A Minibinder for Ribosomal Protein bS20, Round by Round

Our target was small ribosomal subunit protein bS20 from Thermotogae: MPNNASAKKRVRQTAKKTMMNKAVRTKFRNASKKLYKAIEEGEDPKLVSSMLSEVYSTLDKAAKSGTIHKNTASRKKARLTSKVKTYVETRG

And we started from this 85-residue minibinder: NEALQDTIEEIMEARIDNKILENEARVRIQRAKREHGPDSPATLRAIRRIEREFRRRHAAFKRLMRREKRRKARGEAEEAAEASQ

The two are predicted to dock like this:
Amino acid sequence: MPNNASAKKRVRQTAKKTMMNKAVRTKFRNASKKLYKAIEEGEDPKLVSSMLSEVYSTLDKAAKSGTIHKNTASRKKARLTSKVKTYVETRG
Amino acid sequence: NEALQDTIEEIMEARIDNKILENEARVRIQRAKREHGPDSPATLRAIRRIEREFRRRHAAFKRLMRREKRRKARGEAEEAAEASQ
């Protein structure tokens, strides 16, 4: 019969990776939510820019872990950067 | 459900886009009035362009909200079916 220990190891490693990927996505979603809320509330551009940096970090970690593709991370960064730039330029 | 979460993210992004457009519209209209006058063809064209953009975003936002509802309902139906087995 095939090696049952190898099958158990794969299930455990798959479950661990799934939980890690969820945690990485949750960190990105939480950082993004904070950024979006700050923009909606008209917060200071320096605070908004620092929140953008945190979202960048979560996207970089997500790409490094394989949770999202590097191209997806770059696209999301570019979109957010453009939105924050326009917010800063038009706020006042 | 990843598809539902992606839709929620798109909705949040659309809300930000609307807020930014409000700010941008104010700046663009004030600039056009200062440079060309409040009743000039250039100022009226800028206002109409902004109104069209708001209408497009409203329609797109409604489609996103319907998509979220469908994806949430599908996930709930799948959970109910799984529980009855």

Let's begin with the site. The binder's first helix lay across a helical, largely basic surface. Its Glu2 paired with the target's Arg25 and Arg29, its Glu9 with Lys76, and its Asp17 with Lys83. Midway along, the binder's Met12, Glu13 and Ile16 gathered around target Tyr36, and the far end of the helix reached target Thr90. Every structure and every effect on binding here was a computer's prediction, and none was measured. All mutations were in the binder, each round building on the best design so far.

With E9R and I16L in place in round one, predicted binding was far weaker than for the starting design. Glu9 had rested on target Phe28 and paired with Lys76, while Ile16 had touched target Tyr36, Ile39 and Glu40. The variant could not be placed reliably. Reversing a charge beside a lysine may have hurt, but so may leucine's different branching.

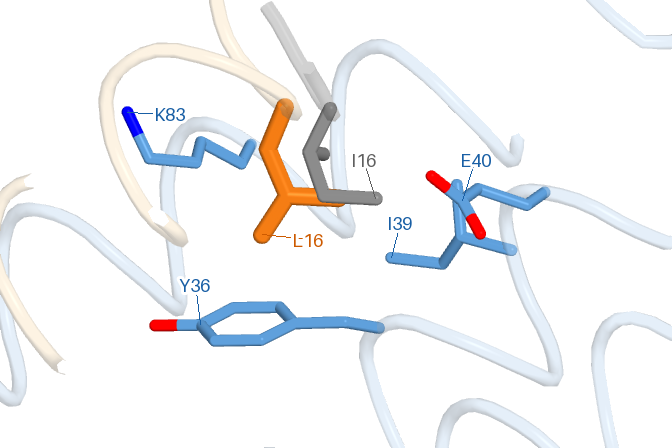
I16L laid onto the earlier pose, with the old side chain gray, the new one orange, and target Tyr36, Ile39, Glu40 and Lys83 blue. Dashes in these pictures mark polar contacts in a single prediction; a bond that most other predictions lack is treated as absent in the text.

In round two, the computed outcome of E13R, I16K and K19M was a large loss. Glu13 had hydrogen-bonded to target Tyr36 and leaned on Lys83, whereas the binder's Lys19 only grazed the target. No dependable pose emerged. Plausibly, two new positive charges were unwelcome so near target Lys83.

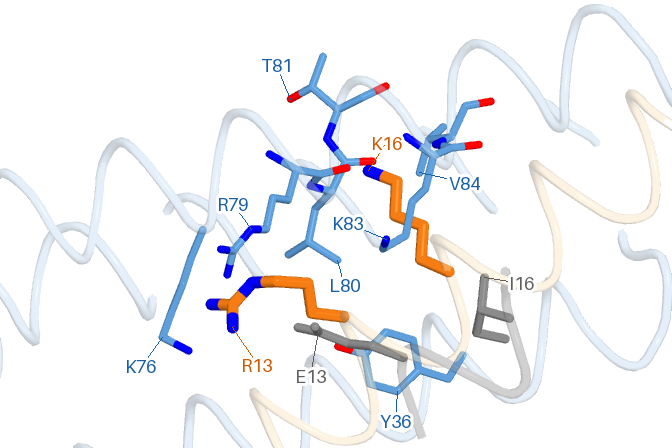
I16K and E13R laid onto the earlier pose, near target Tyr36, Lys76, Arg79 and Lys83.

Now, when it came to R15K, K19N and R26T in round three, predicted binding got much worse. Arg15 and Lys19 had merely brushed target Glu40, and Arg26 had hydrogen-bonded to the backbone of target Thr90. The new arrangement was uncertain, and those modest contacts did not readily explain such a drop.

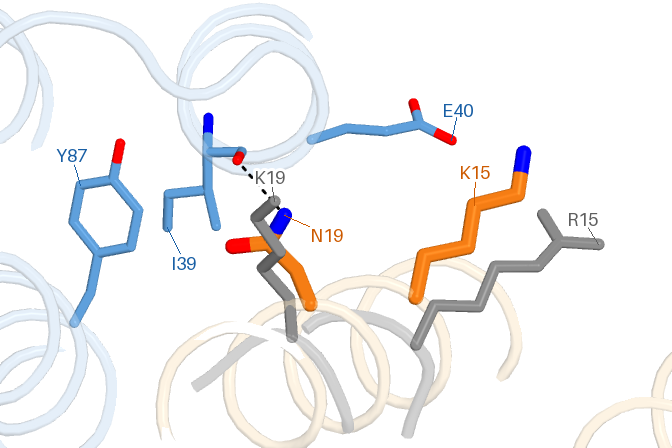
K19N and R15K, with target Ile39, Glu40 and Tyr87.

Next to the best design so far, round four's E2I, Q5K and D17T variant was expected to bind far worse. It removed the acids that had paired with target Arg25, Arg29 and Lys83, and put a lysine where Gln5 had lain against target Arg29. Poorer charge matching seemed a likely cause, though there was no trustworthy pose to check.

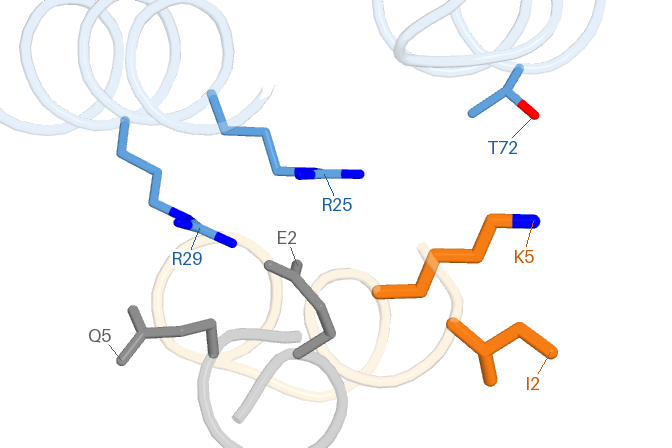
E2I and Q5K laid onto the earlier pose, with target Arg25, Arg29 and Thr72.

As for D17Q and N23Y in round five, the binder ended up with about the same predicted affinity. Gln17 still touched target Lys83, without the salt bridge. Where Asn23 had met target Thr90, the larger Tyr23 reached the target's Tyr87 and Arg91 and hydrogen-bonded to its Ile39 backbone. The binder's Ile20 also gained target Tyr87, but its Glu13 and Arg26 lost their hydrogen bonds. Gains and losses may have cancelled, and the starting design stayed.

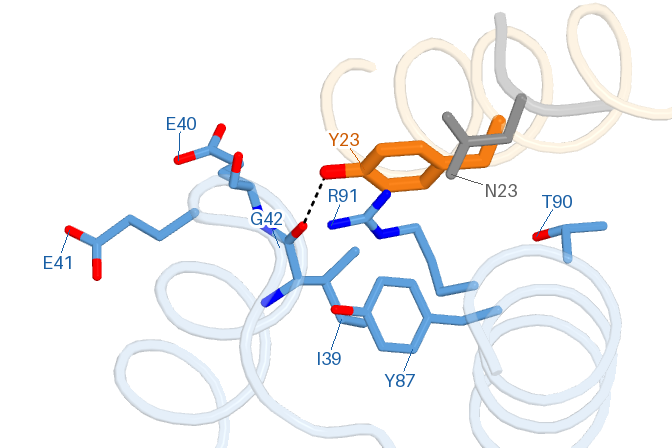
N23Y, with target Ile39, Tyr87, Thr90 and Arg91.

Under I16W and N23S, in round six, modelled affinity moved sharply downward. A bulky double ring replaced the isoleucine beside target Tyr36 and Ile39, and the side chain facing target Thr90 was shortened. Crowding at position 16 was a reasonable guess, but the complex was too uncertain to show it.

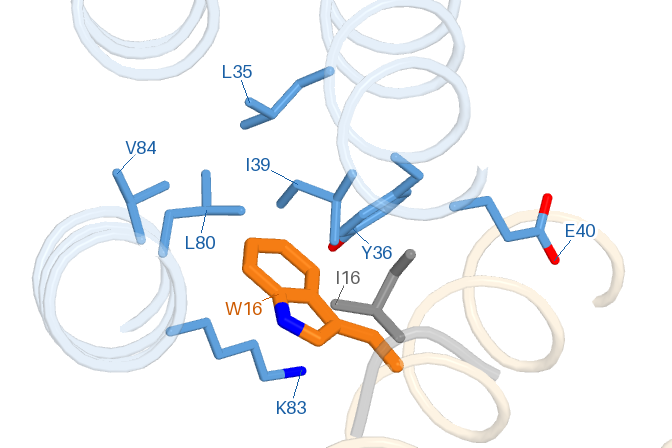
I16W, with target Leu35, Tyr36, Ile39, Glu40 and Lys83.

With Q5W and I16F in place in round seven, predicted binding was weaker than for the best design so far. Aromatic rings replaced smaller side chains that had faced target Arg29 and Tyr36, and no clear pose resulted. Either ring could have been hard to accommodate.

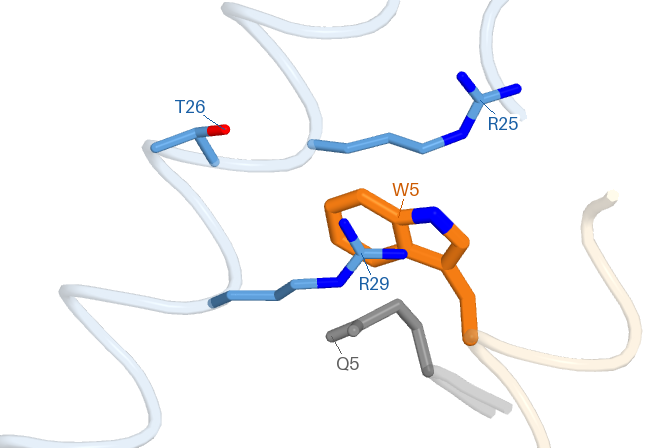
Q5W laid onto the earlier pose, with target Arg25, Thr26 and Arg29.

In round eight, the outcome of E2D and I16N was a large predicted loss. The binder's position was again unresolved. Aspartate kept the charge but had less reach toward target Arg25 and Arg29, while asparagine probably made a poor partner for the hydrophobic surfaces of target Tyr36 and Ile39.

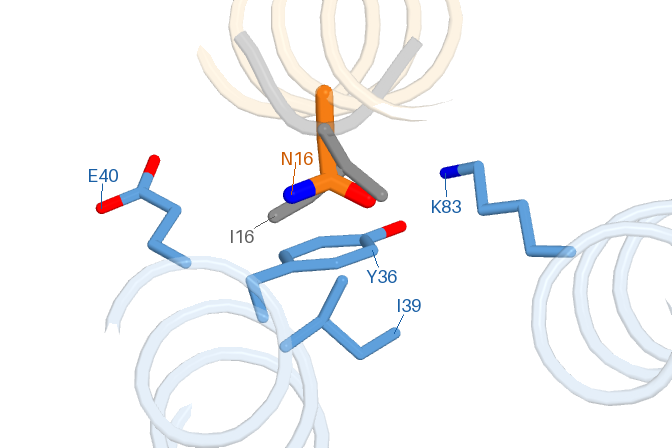
I16N, with target Tyr36, Ile39, Glu40 and Lys83.

When it came to A25T, R26N and R57K in round nine, computed binding stayed about where it was. Binder positions 25 and 57 had no lasting target contact before or after. Asn26 gave up the hydrogen bond to target Thr90, while the binder's Arg15 and Ile20 picked up target Glu40 and Tyr87, respectively. So that bond looked dispensable here. These mutations were not kept.

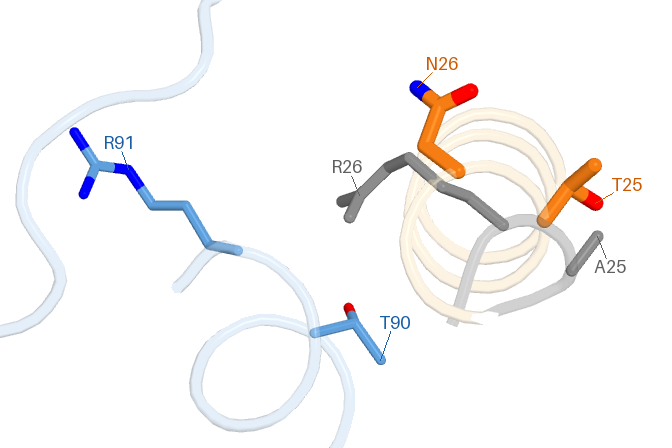
R26N and A25T, with target Thr90 and Arg91.

Next to the best design so far, round ten's M12W and E24Q variant was predicted to bind better. Met12 had lain against target Lys33 and Tyr36, and Trp12 held both and added Lys37. A broad indole can cover the carbon stems of lysines, which may have helped. But Gln24 also exchanged target Thr90 for Thr86, and the binder's Ile16 and Ile20 gained target Lys83 and Tyr87, so the credit could not be divided. Both mutations were carried forward.

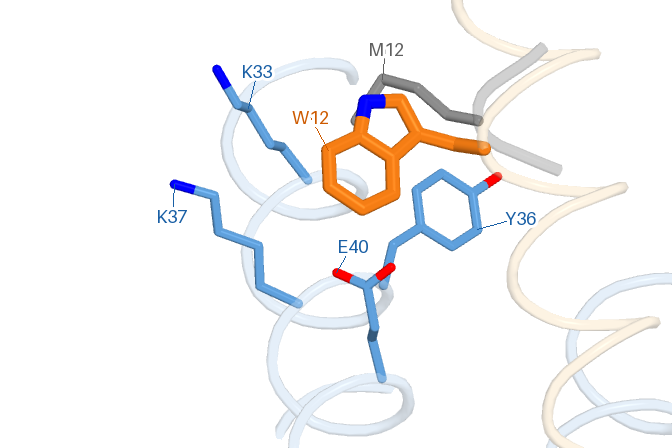
M12W, with target Lys33, Tyr36, Lys37 and Glu40.

As for E10A and W12F in round eleven, the binder ended up with worse predicted binding than the round ten design. Position 10 stayed clear of the target either way. Phe12 kept target Lys33 and Tyr36 but fell short of Lys37, suggesting that tryptophan's extra reach mattered.

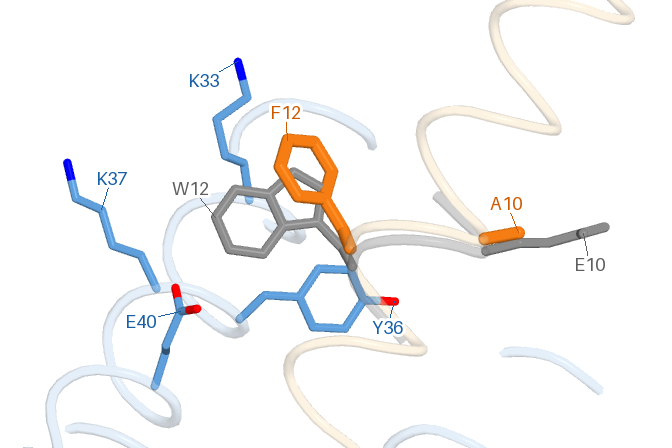
W12F and E10A, with target Lys33, Tyr36, Lys37 and Glu40.

Under I16T and D17E, in round twelve, expected affinity moved downward. Thr16 touched target Tyr36 and Glu40, giving up Ile39 and Lys83. Glu17 hydrogen-bonded to target Tyr36 and formed its salt bridge with Arg79 instead of Lys83. The whole binder shifted: its Glu9 left target Phe28 and Lys76 for Arg29, and its Glu13 lost a salt bridge to target Arg79. Apparently the new contacts did not repay the old.

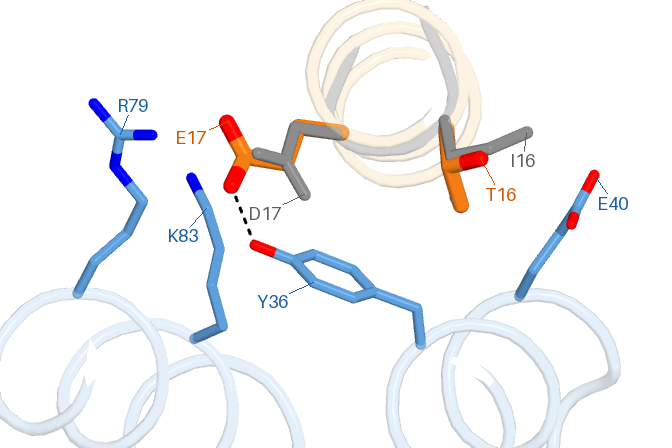
I16T and D17E, with the old binder laid onto the new pose beside target Tyr36, Glu40, Arg79 and Lys83.

With I16Y and N23E in place in round thirteen, modelled binding was far weaker than for the best design so far. Ile16 had nestled among target Tyr36, Ile39 and Lys83, and Asn23 against target Thr90. Without a credible pose, we could only suspect another oversized ring, or the new charge at position 23.

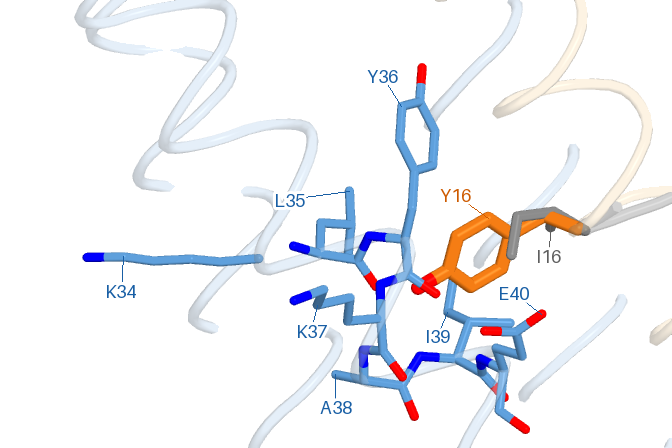
I16Y laid onto the earlier pose, with target residues Lys34 through Glu40.

In round fourteen, the computed outcome of E9M, I16D and N23H was a heavy loss. Methionine could not reproduce the salt bridge to target Lys76, aspartate brought charge to the patch at target Tyr36 and Ile39, and histidine altered the partner of target Thr90. Any of these might have contributed, and the variant found no convincing placement.

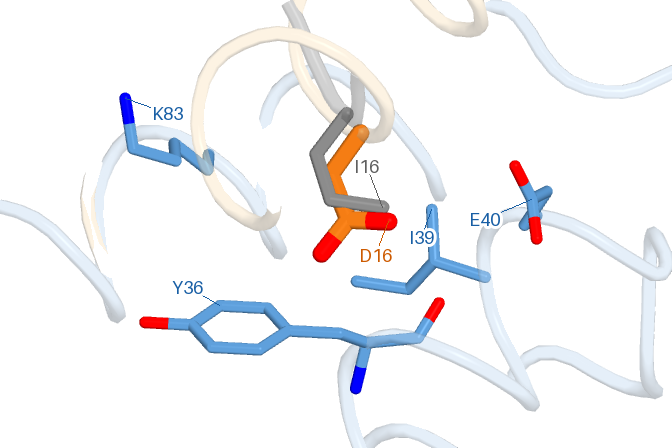
I16D laid onto the earlier pose, with target Tyr36, Ile39, Glu40 and Lys83.

Now, when it came to W12L, E13D and N23S in round fifteen, predicted binding got much worse. Leu12 retained only target Tyr36, losing Lys33 and Lys37. The binder's Ile20 also lost target Tyr87, and its Arg26 lost the backbone hydrogen bond. Yet Asp13 paired with target Arg79 and Lys83, and Ser23 still met target Thr90. Salt bridges, it seemed, could not make up for what was lost.

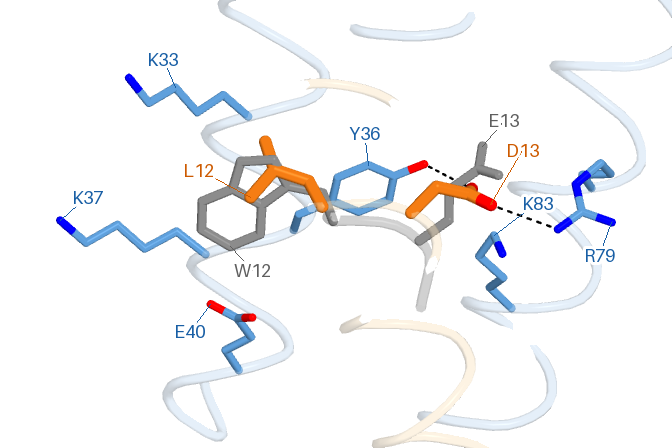
E13D and W12L, with target Lys33, Tyr36, Lys37, Arg79 and Lys83.

Next to the best design so far, round sixteen's E10A, I16A and E68L variant was predicted to bind far better. Ala16 kept target Tyr36 and Ile39 but let go of Lys83, which now paired with binder Glu13. The binder's Arg15 gained target Glu40 and its Ile20 gained target Ile39, although its Glu9 lost the bridge to target Lys76. Perhaps a small methyl group let the helix settle more snugly. Binder positions 10 and 68 had no steady hold on the target, but alanine and leucine both favor helices and could have helped indirectly. All three mutations were kept.

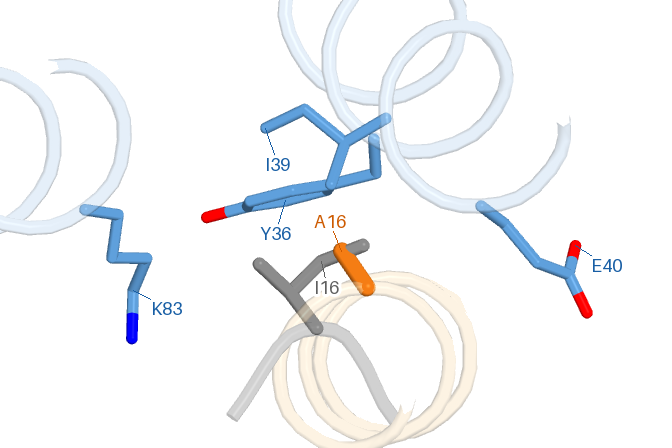
I16A, with target Tyr36, Ile39, Glu40 and Lys83.

That was the best design overall, carrying E10A, M12W, I16A, E24Q and E68L, with a confidently modelled interface and far better predicted binding than the start. Its sequence was: NEALQDTIEAIWEARADNKILENQARVRIQRAKREHGPDSPATLRAIRRIEREFRRRHAAFKRLMRRLKRRKARGEAEEAAEASQ

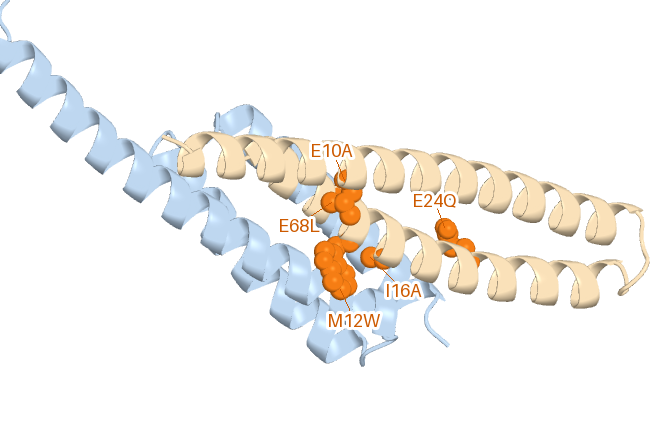
The whole final complex, with the target pale blue, the binder pale orange, and side chains that differ from the start as orange spheres.

So what did this target want? The predictions favored a helix with a broad aromatic at position 12, tryptophan spanning target Lys33, Tyr36 and Lys37, and a small nonpolar residue at 16, alanine against target Tyr36 and Ile39. They favored keeping acids at binder positions 2, 13 and 17, opposite target Arg25, Arg29, Arg79 and Lys83. The best design also retained Glu9 against target Phe28 and the hydrophobic Ile20, never varied, among target Ile39, Lys83, Thr86 and Tyr87. Binder positions 23 and 26 tolerated some change. The predictions went against shrinking position 12, putting bulky, polar or charged residues at 16, and pointing positive charges at the target's basic residues. Since mutations always came in groups, each of those preferences remained an inference.